This site on an ArsR family transcriptional regulator from Halobacteria poses a problem of mixed chemistry. Aromatic and aliphatic side chains lie among arginines and glutamates on a surface built mostly of helices and loops, so a binder has to cover nonpolar groups while accommodating charges of both signs. The binder here is a 117-residue nanobody. All structures and changes in binding come from computational prediction rather than laboratory measurement.

Target sequence: MRFKLLPEPPESLDVVADARRAVPLVPASEDDCTARLLRRLDFPSRDVARTWLTFLRALELVSETPSGFVREPTEPTPEHLRSAFERRIYGAREVLDSLETDESRTVDDVFAEFEDRVPVWETHRAAGDWRDVWRERVERIVEWAVLLDLAAERDEGYVRVERSGSPRRRA

Starting nanobody sequence: QWQLVESGGGLVQAGGSLRLSCTASGFSISLDNLGWYRQTAGNEREWVAFISIGGETNYADSVKGRFTISRDNAKNTVYLQMNSLKPEDTAVYYCAAIDSITGEPSWGQGTPVTVSS

Residues are numbered sequentially along each chain, not by an antibody convention. Each variant is made from, and compared with, the best design so far, called the parent.

The first change, D99Y, replaces a CDR3 aspartate that forms a salt bridge with target Arg57. For this binder, D99Y is predicted to hinder binding severely. The variant cannot be placed reliably on the target, but a plausible cause is that the neutral, bulky tyrosine cannot maintain the ion pair.

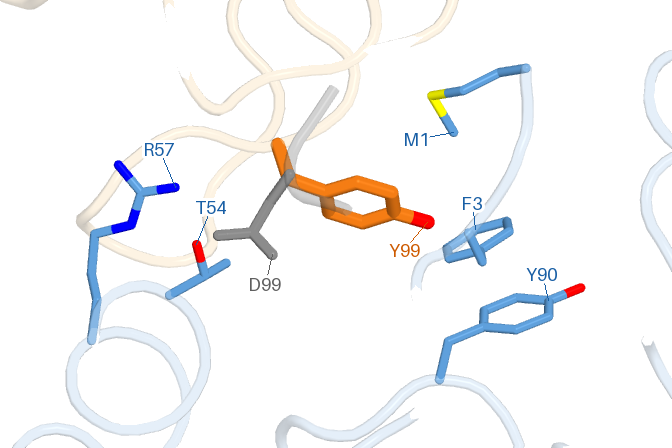
D99Y overlaid on the parent's pose near target Thr54, Arg57 and Tyr90, with the old side chain gray, the new one orange and target residues blue. Each close-up shows one of several predicted models, with close polar atoms joined by dashes; the text goes by what most predictions agree on, which may be fewer bonds.

F50L and N58S together alter CDR2, where Phe50 rests against target Trp121, and Asn58 hydrogen-bonds to the Trp121 backbone and contacts target His124. The pair is expected to lower affinity sharply. No dependable pose emerges. Smaller side chains may loosen the fit around Trp121, although neither change can be blamed individually.

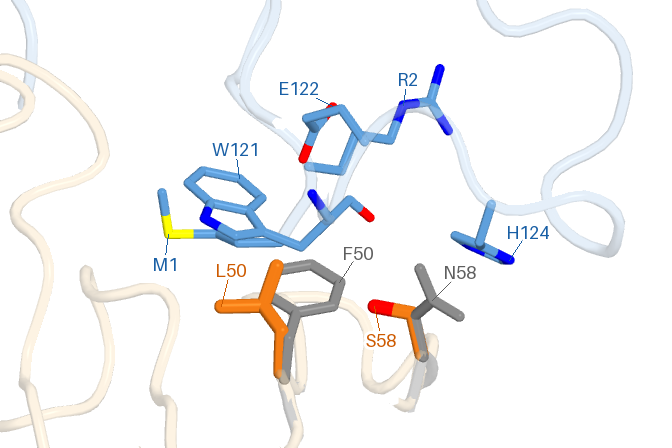
F50L and N58S overlaid on the parent's pose near target Trp121, Glu122 and His124.

D99V puts a small, branched hydrocarbon in place of the aspartate paired with target Arg57. This variant is predicted to lose much of the parent's affinity, and its placement is uncertain. Since valine and tyrosine fare alike despite their different sizes, the missing carboxylate is a likelier cause than bulk.

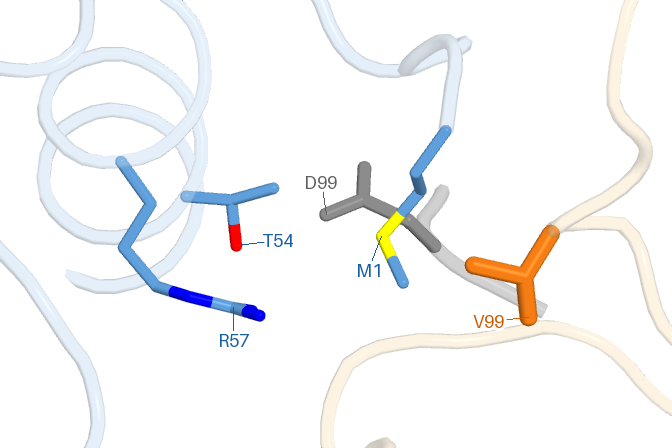
D99V with target Met1, Thr54 and Arg57.

E56R reverses the charge of a CDR2 residue that only grazes target Arg2. There is reason to expect that it makes binding much weaker. The modelled complex is unreliable, and so slight an original contact explains little, though repulsion from nearby target arginines is possible.

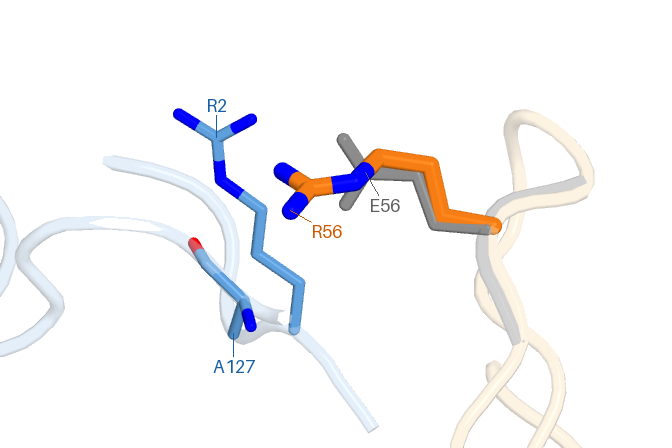
E56R overlaid on the parent's pose near target Arg2 and Ala127.

F50E exchanges the CDR2 ring lying against target Trp121 for a carboxylate. The variant is predicted to bind about as well as the parent and is not retained. Glu50 hydrogen-bonds to the backbone of target Met1, and binder Asn33 gains contact with target Arg2. These additions may offset the lost ring, the like charge of nearby target Glu122, and the loss of the hydrogen bond from binder Asn58 to Trp121.

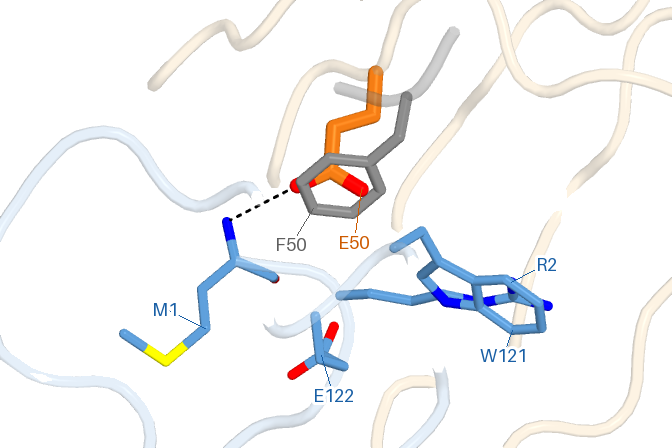
F50E with target Met1, Arg2, Trp121 and Glu122.

L31I alters a CDR1 leucine nestled among target Glu30, Leu53 and Phe69. Its computed effect on binding is strongly negative, and no trustworthy pose is obtained. Because the two residues are isomers, shape is the probable cause: isoleucine branches closer to the backbone and may not fit the same space.

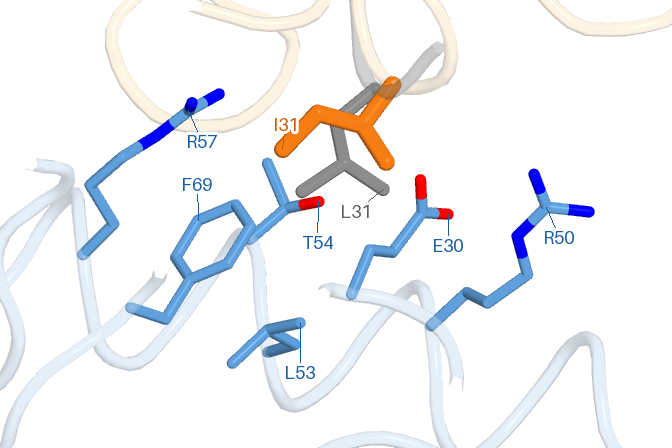
L31I overlaid on the parent's pose near target Glu30, Leu53 and Phe69.

S100P changes a CDR3 serine that lies against target Lys4 and shares a backbone hydrogen bond with it. For this binder, S100P is predicted to help binding, and the variant becomes the parent. Pro100 keeps both interactions and adds contact with target Thr54. Its ring may also restrict the loop to a suitable conformation.

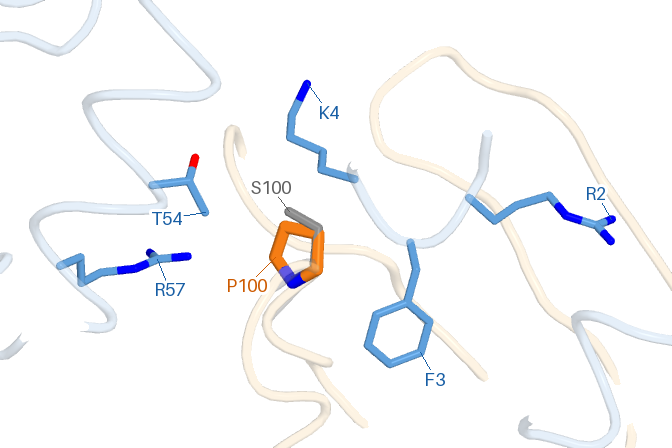
S100P with target Phe3, Lys4 and Thr54.

E56Q and N58R are combined in CDR2. In the current parent, Glu56 forms a salt bridge with target Arg125, while Asn58 touches target His124 and hydrogen-bonds to its backbone and that of Trp121. These changes are expected to lower affinity greatly. The pose is unresolved and the two effects cannot be separated, but removing an acid and adding a base near Arg125 is plausibly unfavorable.

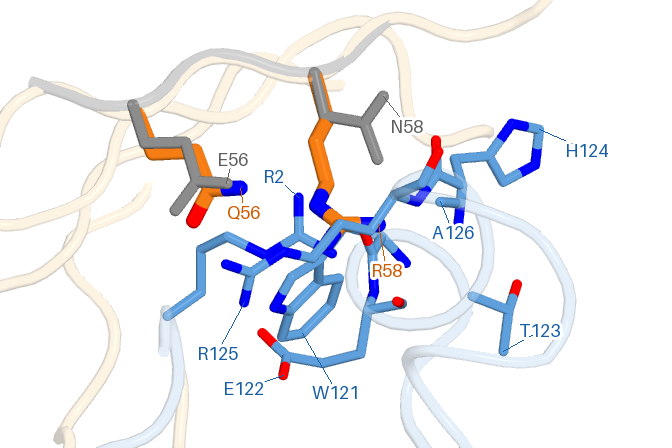
E56Q and N58R overlaid on the parent's pose near target Trp121, His124 and Arg125.

D32R reverses the charge of a CDR1 aspartate that is salt-bridged to target Arg57. The variant is predicted to gain a great deal of affinity and becomes the parent. Arg32 pairs with target Glu64, despite lying close to the positive Arg57. The interface also shifts: binder Ile53 and Pro100 meet target Phe3, and the Pro100 backbone bonds to target Arg137, while Pro100 leaves target Lys4 and binder Phe50 leaves target Arg2. The gain may reflect this rearrangement as well as better compatibility with Glu64.

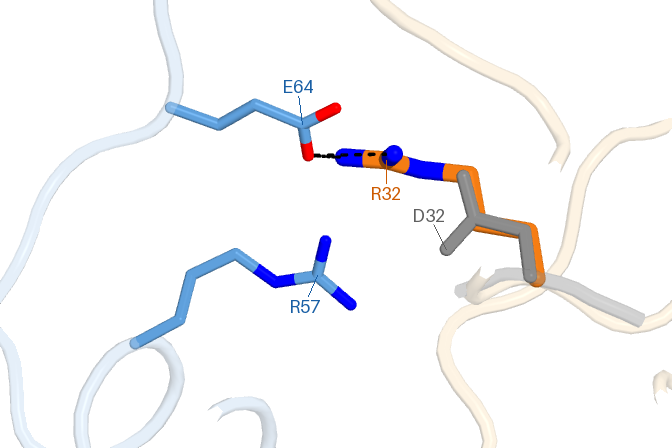
D32R with target Arg57 and Glu64.

P100S restores serine where the CDR3 proline now contacts target Phe3 and Thr54 and bonds through its backbone to Arg137. There is reason to expect that this makes binding far weaker, so proline stays. Ser100 keeps the Arg137 bond, touches target Lys4 and hydrogen-bonds to the Phe3 backbone. However, the proline's packing disappears, as does a backbone hydrogen bond from binder Leu31 to target Arg57. The new contacts apparently cannot replace the ring's nonpolar surface or rigidity.

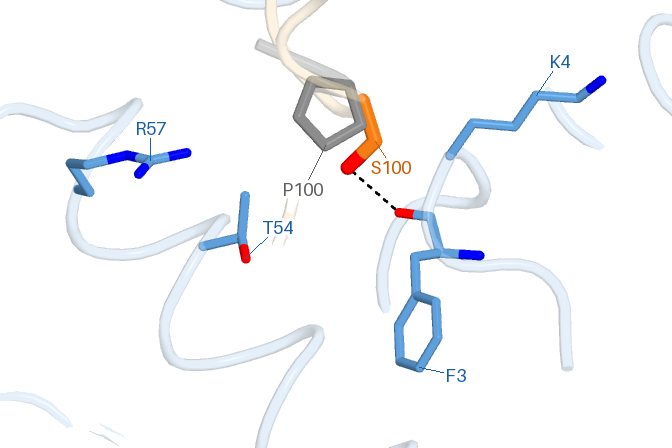
P100S with target Phe3, Lys4, Thr54 and Arg57.

N58A and G103F together replace the CDR2 asparagine bonded to the backbones of target Trp121 and His124 and a CDR3 glycine that scarcely reaches target Tyr90. The variant is predicted to bind more avidly than the parent, and both changes are carried forward. Ala58 sits against target Trp121, His124 and Arg125, and Phe103 against Tyr90, Pro119, Trp121 and Trp134. Binder Leu31 gains contact with target Thr54, while binder Pro100 loses its bond to Arg137. Added nonpolar burial probably helps, though neither change is tested alone.

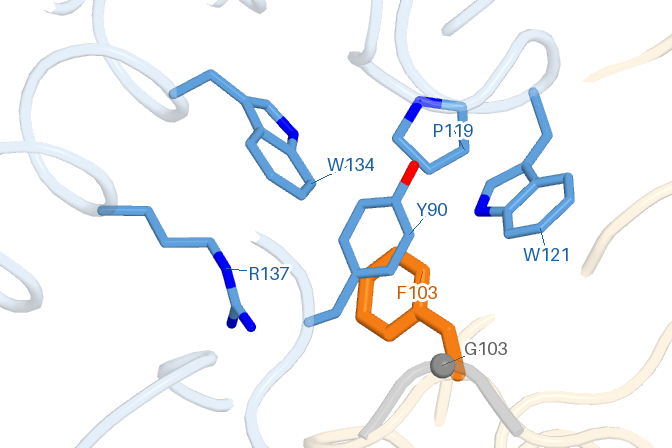
G103F with target Tyr90, Pro119, Trp121 and Trp134.

R32Y and F103I replace the arginine paired with target Glu64 and the phenylalanine in the aromatic cluster around target Trp121. Their computed effect on binding is neutral, and the parent stands. Tyr32 lies against target Arg57 and hydrogen-bonds to it, Ile103 touches only Tyr90 and Trp121, and binder Pro100 regains its bond to target Arg137. The Glu64 salt bridge thus appears replaceable in this setting.

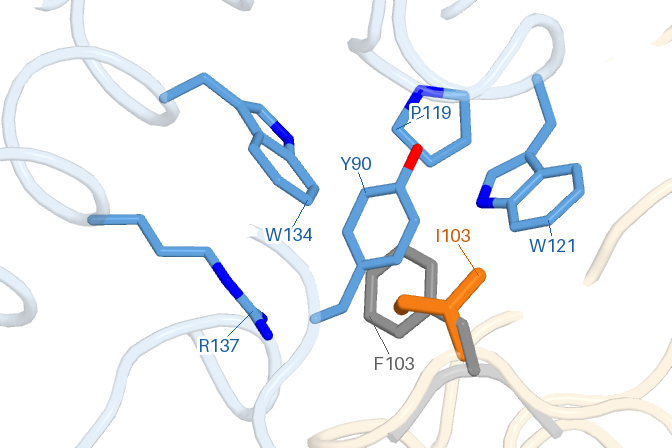
F103I, from the double variant, with target Tyr90, Pro119, Trp121 and Trp134.

E56D shortens the CDR2 acid that lies along target Arg125 and pairs with its charge. For this binder, E56D is predicted to be binding-neutral, and it is not adopted. Asp56 keeps the salt bridge without the packing, and binder Tyr37 gains contact with target Trp121. Together with the arginine and glutamine variants, this suggests that charge matters more here than length.

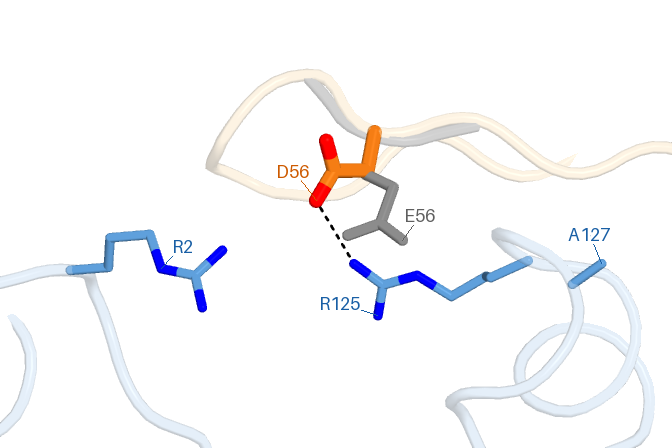
E56D with target Arg2, Arg125 and Ala127.

A58G removes the CDR2 methyl group that contacts target Trp121, His124 and Arg125. The change is expected to leave affinity intact, and alanine is kept. Gly58 only brushes His124, but binder Thr57 forms a backbone hydrogen bond with target Ala126. Binder Tyr37 meets Trp121, while binder Phe103 trades Trp121 for target Glu122. These adjustments may compensate for the missing methyl group.

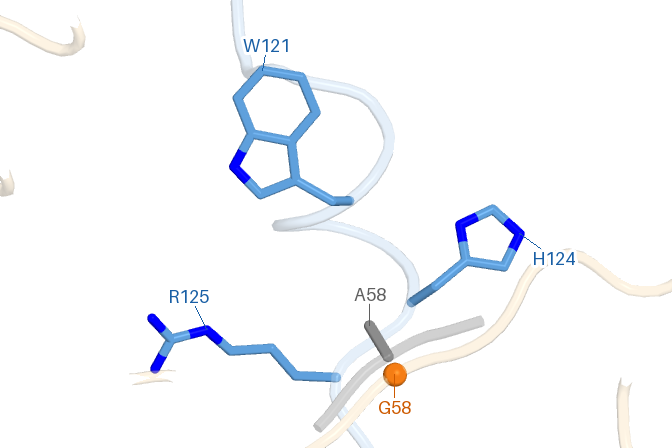
A58G with target Trp121, His124 and Arg125.

F103I alone replaces the CDR3 ring that contacts target Tyr90, Pro119, Trp121 and Trp134. The variant is predicted to keep roughly the parent's affinity and does not displace it. Ile103 again touches Tyr90 and Trp121, which seems sufficient. This also suggests that R32Y is close to neutral in the earlier pairing, so the benefit of D32R may owe something to removing aspartate.

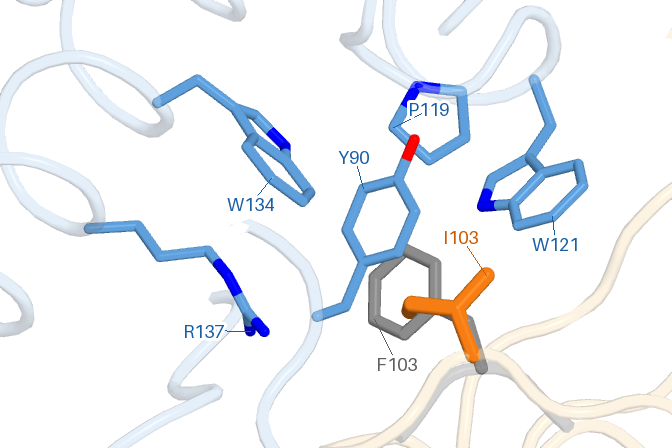
F103I with target Tyr90, Pro119, Trp121 and Trp134.

S28G and Y59L change a CDR1 serine whose backbone bonds to target Glu64 and a CDR2 tyrosine in marginal contact with target His124. There is reason to expect that they make binding neither stronger nor weaker, and neither is retained. Both contacts persist, presumably because neither depends much on the side chain.

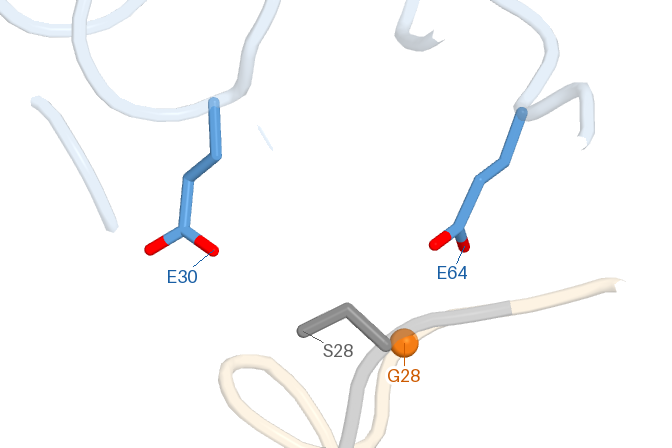
S28G with target Glu30 and Glu64.

The best design overall carries D32R, N58A, S100P and G103F. It is predicted to bind far better than the starting nanobody, and its interface is modelled with confidence.

Final nanobody sequence: QWQLVESGGGLVQAGGSLRLSCTASGFSISLRNLGWYRQTAGNEREWVAFISIGGETAYADSVKGRFTISRDNAKNTVYLQMNSLKPEDTAVYYCAAIDPITFEPSWGQGTPVTVSS

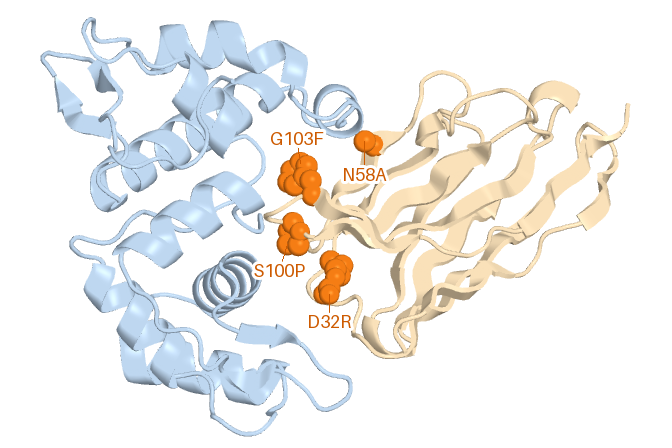
The final complex, with the target pale blue, the binder pale orange and the side chains that differ from the start as orange spheres.

The predictions favor a binder that combines close nonpolar packing with well-placed acids. The packing comes from leucine at position 31 against target Leu53 and Phe69, proline at 100 against Phe3 and Thr54, and phenylalanine or isoleucine at 103 against Tyr90 and Trp121, accompanied by alanine or glycine at 58. The acids are aspartate at 99 for target Arg57 and either glutamate or aspartate at 56 for Arg125. Position 32 instead favors arginine over aspartate, with tyrosine apparently acceptable. Binder Trp47, Ile101 and Glu104 also contribute to the modelled interface, although their alternatives are untested, while positions 28 and 59 tolerate the changes tried.

The predictions argue against isoleucine at 31, serine at 100, loss of the acid at 99, and added positive charge around 56 and 58. They also disfavor combining Leu50 with Ser58, even though position 50 accepts glutamate.